The target is a glyoxalase/bleomycin resistance/dioxygenase family protein from Actinomycetes. Its site is a patch of largely hydrophobic strands bordered by loops, and the binder is a 121-residue nanobody.

Target sequence: MHRSRLHVVLIDSPPDVADAGVAFWGAVIGREPQPEPGTPFTVLAPLGAGQVLAHQRLQDGPPRIHLDVETDDTAAEVARVERLGATKLSEQEDGCVQLRDPTGLVFCVVPVQSPDFDEYANTWP

Starting nanobody: QWQLVESGGGLVQAGGSLRLSCTASGRIGYIYSSGWYRQTAGNEREWVAFIFLAHRRQYADSVKGRFTISRDNAKNTVYLQMNSLKPEDTAVYYCARMTFEEDENSFTRYWGQGTPVTVSS

The predicted pose of the binder on its target:
């Protein structure tokens, strides 16, 4: 038994256009982007239920959407999504596990960060 | 409402270690980033280490390999483990955490009171 839910949606931009992407989405949303200095990450908006929209500057590659699933048991959630058709790609030092869904979309399974996790997470047998 | 309480500073000899703690008391909204800055007299605060969103860690070049940031969500606490300390690390260390304030419809960065760290030669 463990719990998980979708937590973060990241808009990923190539490095040469990342600043334009941040400014564009800040304007579309009507919120001042909140960059973290020295990092590739910018917070754009809360999405409700403790979910977050953010922007990530990529090192390379095309524009994409990246999703984070938060969980109280990383190994169990990885096993669950693998049974659903995901393929594990890598494990990061920070506890993030990167996977690919059955269509090739990359996503991460990450440890709990949100204070609302207990309220909104699904419980799995 | 809630506040950040820092602890763990003090005096240590060069080569030593300290662990700083930053605990949020009271009700906590969603925390978008947690991190540490430091400040020496007459200078602006400088970034040291951050955890962004889902445990994405970043470090200033001057501390990479020596400092480690970590988080314990159950205790609402962020830690900075500082190893191999140098006299140049002497500063007041500040915890900062960013949240969204629904009443203000805006993001706000909260700061701790600062904890002094002195590294003697």
């Amino acid at each position: 038994m463990h719990r998980s839910r979708l937590h973060v949606v990241l808009i990923d931009s190539p490095p040469d256009v990342a600043d334009a992407g941040v400014a564009f989405w800040g304007a579309v949303i009507g919120r001042e982007p909140q960059p973290e200095p020295g990092t590739p990450f910018t917070v754009l908006a809360p999405l409700g239920a403790g979910q977050v929209l953010a922007h990530q500057r990529l090192q390379d590659g095309p524009p994409r959407i990246h999703l984070d699933v938060e969980t109280d048991d990383t190994a169990a959630e990885v096993a669950r999504v693998e049974r659903l058709g995901a393929t594990k790609l890598s494990e990061q030092e920070d506890g993030c596990v990167q996977l690919r869904d059955p269509t090739g979309l990359v996503f991460c399974v990450v440890p709990v960060q949100s204070p609302d996790f207990d309220e909104y997470a699904n419980t799995w047998p | 409402q809630w506040q950040l309480v820092e602890s763990g500073g003090g005096l240590v000899q060069a080569g030593g270690s300290l662990r700083l703690s930053c605990t949020a008391s009271g009700r906590i909204g969603y925390i978008y980033s947690s991190g540490w800055y430091r400040q020496t007299a007459g200078n602006e605060r400088e970034w040291v280490a951050f955890i962004f969103l889902a445990h994405r860690r970043q470090y200033a070049d001057s501390v990479k390999g020596r400092f480690t940031i970590s988080r314990d969500n159950a205790k609402n606490t962020v830690y900075l483990q500082m190893n191999s300390l140098k006299p140049e690390d002497t500063a007041v260390y500040y915890c900062a955490r960013m949240t969204f304030e629904e009443d203000e419809n805006s993001f706000t960065r909260y700061w701790g009171q600062g904890t002094p760290v002195t590294v003697s030669s």

All structures here are computed, so every effect on binding is a prediction rather than a measurement. Numbering runs sequentially along each chain, with no antibody scheme. Mutated residues belong to the binder, and the residues they touch belong to the target.

Variant 1 changes phenylalanine 52 to isoleucine and glutamine 58 to phenylalanine in CDR2, and asparagine 105 to aspartate in CDR3. Phe52 touches Glu36 and Phe41 through Val43, Gln58 touches Thr39, and Asn105 hydrogen-bonds to Arg31. With these in place, predicted binding rises, making this the running best. Ile52 keeps Glu36 and Phe41, Phe58 covers Thr39, Pro40 and Phe41, and Asp105 forms a salt bridge with Arg31. Added nonpolar contact and charge pairing may both help.

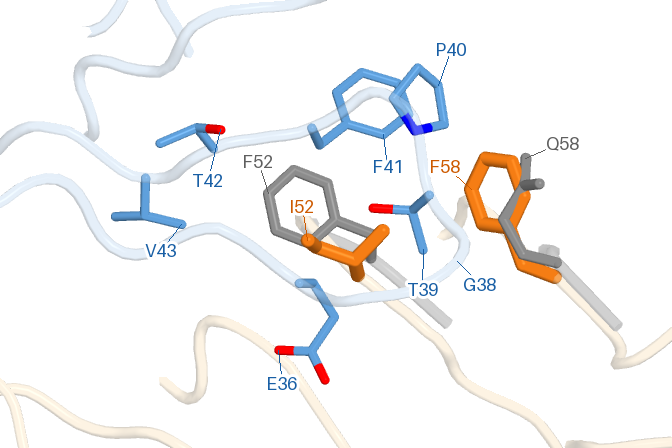
Phenylalanine 52 to isoleucine and glutamine 58 to phenylalanine near target Glu36 and Phe41, with old side chains gray, new ones orange and target residues blue. The close-ups each come from a single predicted structure, whose polar contacts are dashed; a bond that most other predictions lack is treated as absent in the text.

Variant 2 changes leucine 53 to methionine in CDR2 and phenylalanine 100 to glutamate in CDR3. Leu53 rests on target Phe41 and Ala54, and Phe100 on Arg31 and Pro46. Introducing the pair sharply decreases predicted affinity. Met53 adds Val8, while Glu100 keeps Pro46 and pairs with Arg31, so the contacts alone do not explain the drop.

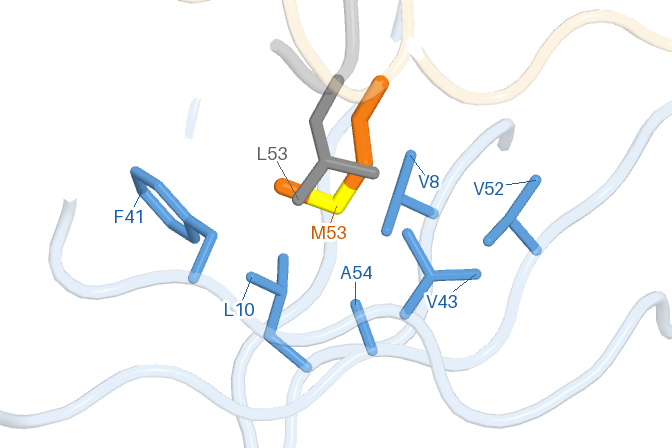
Leucine 53 to methionine near target Val8, Phe41 and Ala54.

Variant 3 changes leucine 53 to valine, alanine 54 to threonine and, in CDR3, phenylalanine 107 to lysine. Leu53 meets Phe41, binder Ala54 makes a backbone hydrogen bond to Gln113, and Phe107 spans Gln34 and Val43 through Pro46. According to the model, the set likely diminishes binding. The binder shifts: Val53 meets Val43 and Val52, Thr54 meets Leu10 and Phe41, and Lys107 finds no steady partner. A charge probably suits that mostly nonpolar stretch poorly.

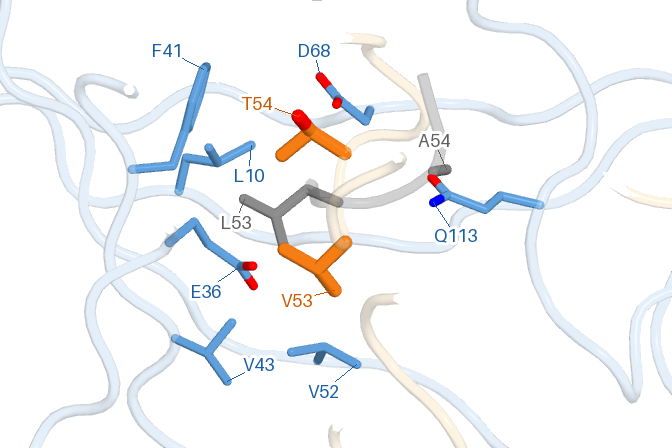
Leucine 53 to valine and alanine 54 to threonine near target Leu10, Phe41 and Val52.

Variant 4 changes tyrosine 30 to arginine in CDR1 and methionine 98 to leucine in CDR3. Tyr30 hydrogen-bonds to His7 and lies against Val52, Ser114 and Pro115, while Met98 touches Gln34 and Val43. These changes hardly alter predicted affinity, and the running best stays. Leu98 keeps both partners, and Arg30 moves to Gly50 and Asp116, where a salt bridge may offset the lost ring contacts.

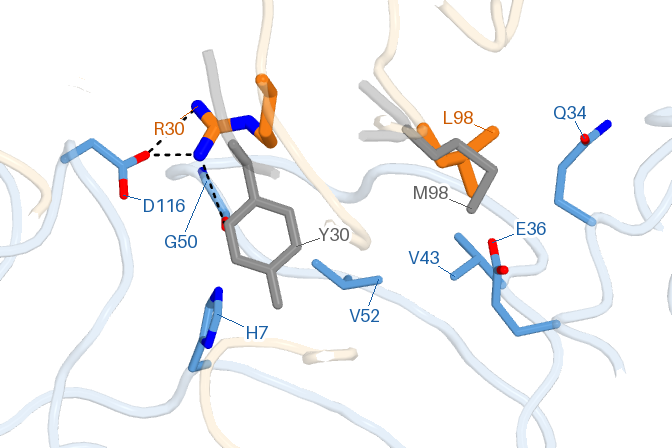
Tyrosine 30 to arginine and methionine 98 to leucine near target His7, Val43 and Asp116.

Variant 5 changes glycine 29 to serine, tyrosine 30 to serine and phenylalanine 58 to aspartate. Gly29 grazes Pro115, Tyr30 fills the His7 patch, and Phe58 covers Thr39 through Phe41. The combination is expected to lower affinity. Both serines only brush Pro115 and Asp116, and Asp58 skims Gly38 and Thr39. Losing the packing of two rings is the likely cost.

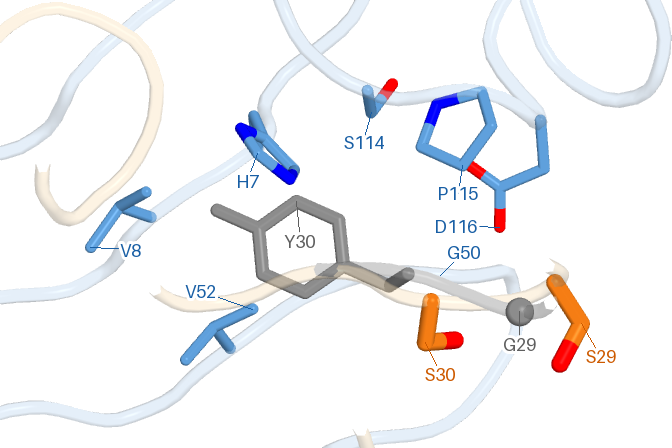
Tyrosine 30 to serine and glycine 29 to serine near target His7, Pro115 and Asp116.

Variant 6 changes tyrosine 30 to glycine and phenylalanine 100 to leucine, replacing the rings beside His7 and Arg31, respectively. The pair is likely a setback for modelled binding. Gly30 scarcely reaches the target, and Leu100 keeps only Pro46, suggesting that both are too small to cover their patches.

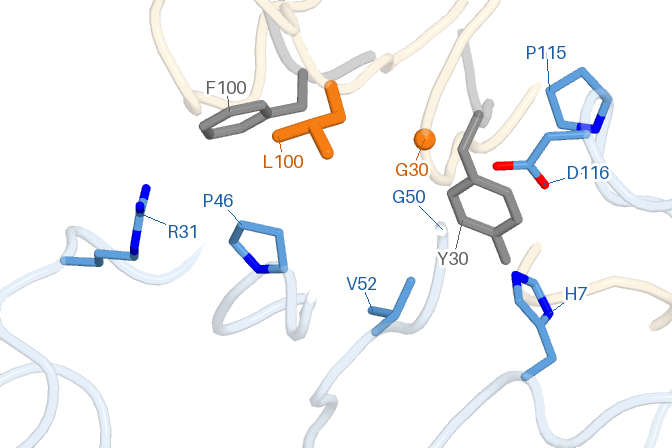
Tyrosine 30 to glycine and phenylalanine 100 to leucine near target His7, Arg31 and Pro46.

Variant 7 changes isoleucine 52 to proline and phenylalanine 100 to arginine. Ile52 contacts Glu36 and Phe41, and Phe100 contacts Arg31 and Pro46. With both in place, predicted binding falls. Pro52 keeps only Phe41, Arg100 keeps only Pro46, and the binder moves, loosening its Tyr30 packing. Proline may distort CDR2, and Arg100 may repel target Arg31.

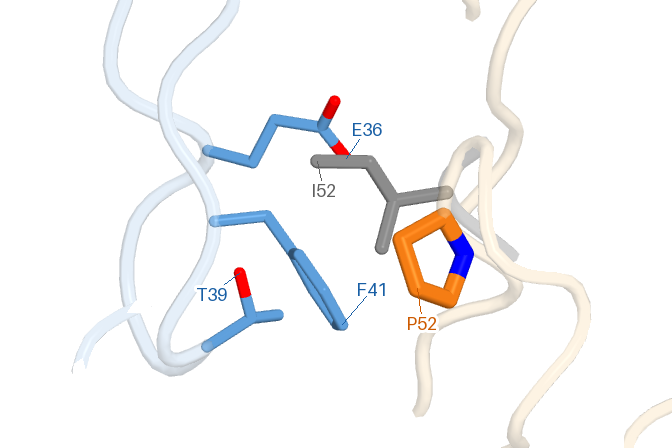
Isoleucine 52 to proline near target Glu36, Thr39 and Phe41.

Variant 8 changes leucine 53 to threonine and phenylalanine 58 to histidine. Both original residues lean on Phe41. Introducing these mutations greatly decreases predicted affinity. The model cannot place the binder reliably, so the new contacts are unknown, but more polar side chains may weaken the hydrophobic cluster around target Phe41.

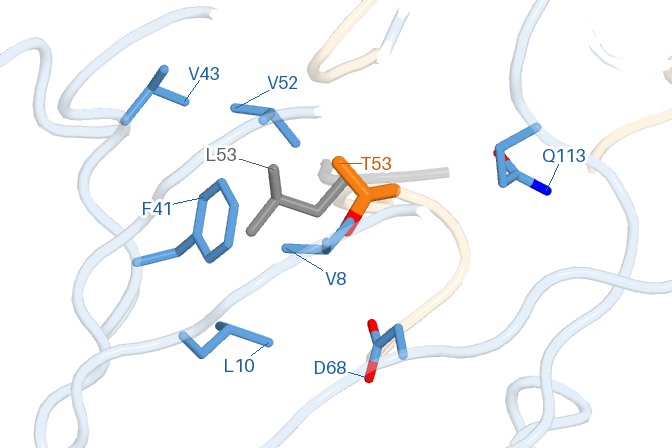
Leucine 53 to threonine, with target Phe41, Val43 and Val52.

Variant 9 changes tyrosine 30 to serine, alanine 54 to glycine and phenylalanine 58 to aspartate. The originals engage the His7 patch, Gln113 and Thr39 through Phe41, respectively. The model suggests that this set diminishes binding. All three replacements make only glancing contact, and binder Arg56 loses its salt bridge to Asp68. Reduced packing is a plausible cause.

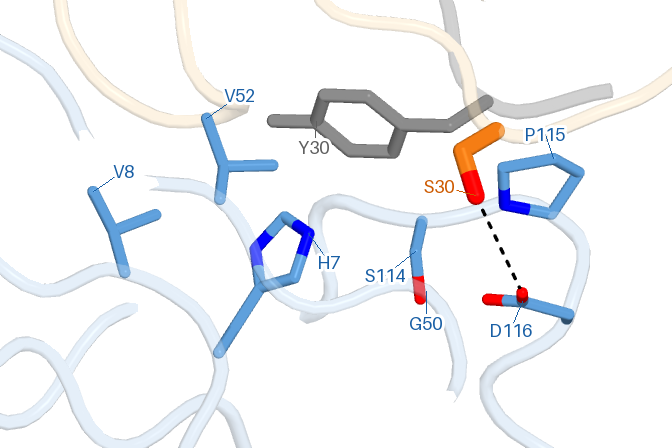
Tyrosine 30 to serine near target His7, Gly50 and Pro115.

Variant 10 changes leucine 53 to histidine and phenylalanine 107 to tryptophan. Leu53 sits on target Phe41 and Ala54, and Phe107 lies along Val43 through Pro46. Together the changes decrease computed affinity. His53 turns to Val8 and Gln113, while Trp107 gains Val52 but gives up Leu44 and Ala45. Leaving Phe41 may be costly, and the larger ring may fit less well.

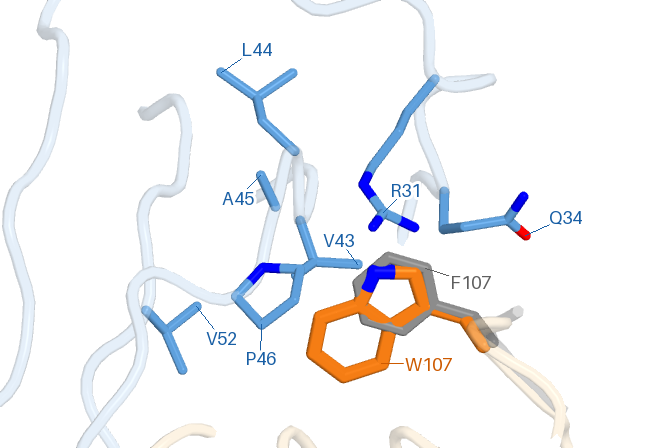
Phenylalanine 107 to tryptophan near target Val43, Leu44, Ala45 and Val52.

Variant 11 changes glycine 29 to arginine and leucine 53 to arginine. Gly29 just reaches Pro115, and Leu53 contacts target Phe41 and Ala54. The pair is expected to lower affinity substantially. Arg29 remains peripheral, while Arg53 bonds to Gln113 and takes over the Asp68 salt bridge from binder Arg56. Hydrophobic contact thus appears to be sacrificed for a charge pair the binder already had.

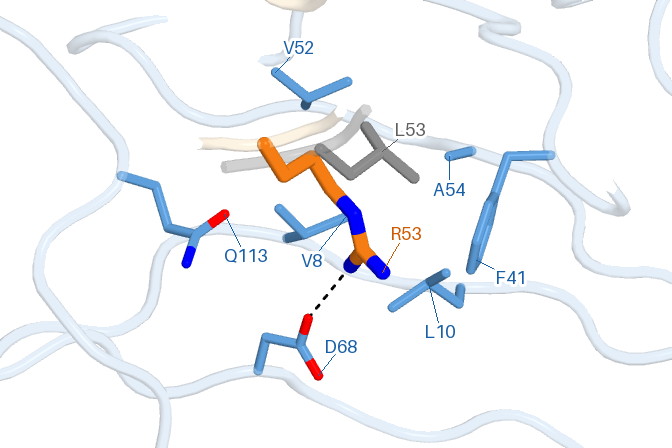
Leucine 53 to arginine near target Phe41, Asp68 and Gln113.

Variant 12 changes phenylalanine 50 to valine and arginine 56 to histidine, both in CDR2. Phe50 touches Glu36, and Arg56 rests on Phe41 while pairing with Asp68. This is likely an improvement in modelled binding, and it becomes the running best. Val50 keeps Glu36, and His56 keeps Phe41 and hydrogen-bonds to Asp94. Binder Leu53 also gains Val52, and binder His55 gains a backbone hydrogen bond to Gln113, so the loop may seat more closely.

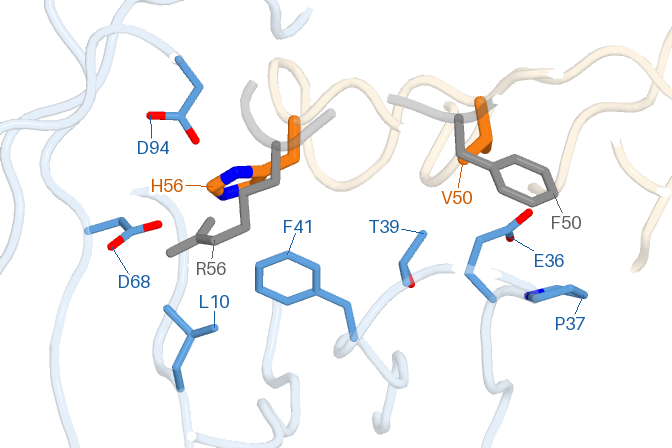
Arginine 56 to histidine and phenylalanine 50 to valine near target Glu36, Asp68 and Asp94.

Variant 13 changes isoleucine 52 to phenylalanine, phenylalanine 58 to aspartate and methionine 98 to leucine. Ile52 and Phe58 share Thr39 and Phe41, and Met98 touches Gln34 and Val43. With these in place, predicted binding drops. Phe52 reaches Val43, Leu98 loses it, and Asp58 hardly engages. Binder Leu53 also leaves Phe41, so poorer coverage of that ring may be responsible.

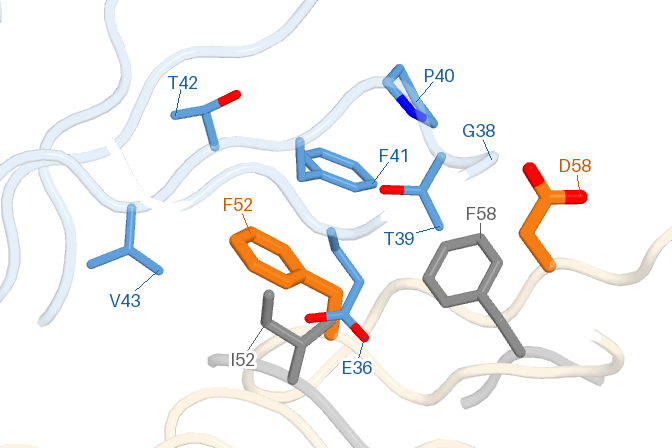
Isoleucine 52 to phenylalanine and phenylalanine 58 to aspartate near target Thr39, Phe41 and Val43.

Variant 14 changes histidine 55 to threonine, phenylalanine 58 to proline and phenylalanine 107 to tyrosine. His55 meets Val110 and Gln113, Phe58 covers Thr39 through Phe41, and Phe107 spans Gln34 and Val43 through Pro46. Introducing the three decreases predicted affinity. Thr55 trades Gln113 for Pro111, Pro58 loses Pro40, and Tyr107 retains only Gln34 and Val43. These losses seem to outweigh new hydrogen bonds from binder Tyr37.

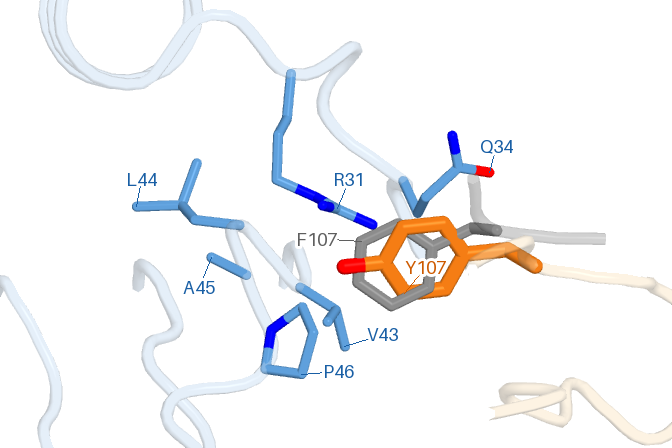
Phenylalanine 107 to tyrosine near target Gln34, Val43 and Pro46.

Variant 15 changes alanine 54 to glycine and histidine 56 to arginine. Binder Ala54 touches Gln113, and His56 meets Phe41 and Asp94. By the model's account, the pair likely enhances binding, and it becomes the running best. Gly54 only grazes Gln113, while Arg56 keeps Phe41 and restores the Asp68 salt bridge. That bridge or a more flexible backbone may help, but neither mutation is tested alone.

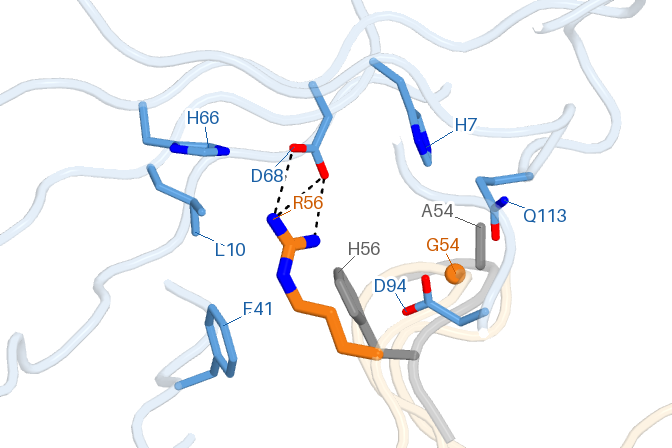
Histidine 56 to arginine and alanine 54 to glycine near target Asp68, Asp94 and Gln113.

Variant 15 is the best overall, with a confidently modelled interface and far better predicted binding than the start. It carries phenylalanine 50 to valine, phenylalanine 52 to isoleucine, alanine 54 to glycine, glutamine 58 to phenylalanine and asparagine 105 to aspartate.

Final sequence: QWQLVESGGGLVQAGGSLRLSCTASGRIGYIYSSGWYRQTAGNEREWVAVIILGHRRFYADSVKGRFTISRDNAKNTVYLQMNSLKPEDTAVYYCARMTFEEDEDSFTRYWGQGTPVTVSS

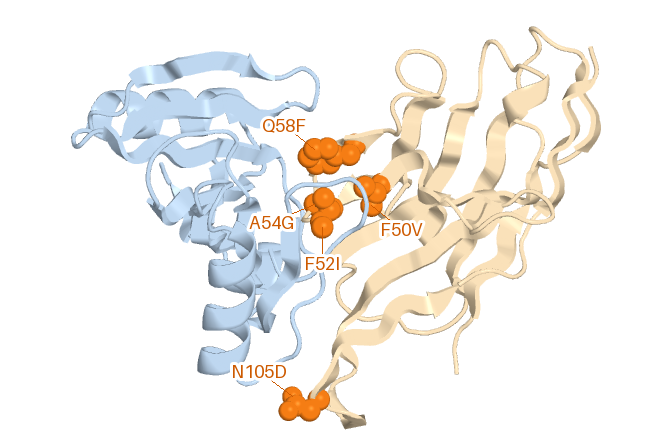
The final complex, with the target pale blue, the binder pale orange and side chains that differ from the start as orange spheres.

Because mutations always come in groups, preferences at single positions are inferences. The predictions favor a hydrophobic cluster of binder Ile52, Leu53 and Phe58 around target Phe41, with compact Val50 and Gly54 in the same binder loop. In CDR3 they favor Phe100 against target Arg31 and Pro46, and Phe107 along target Val43 through Pro46. Binder position 30 appears to want a large side chain, either tyrosine or arginine. Around this packing, binder Arg56, Asp105 and Arg109 pair with target Asp68, Arg31 and Glu36, respectively. The predictions argue against replacing binder Leu53, shrinking position 30 to serine or glycine, or exchanging the phenylalanines at 58, 100 and 107, even where the replacement offers a new salt bridge.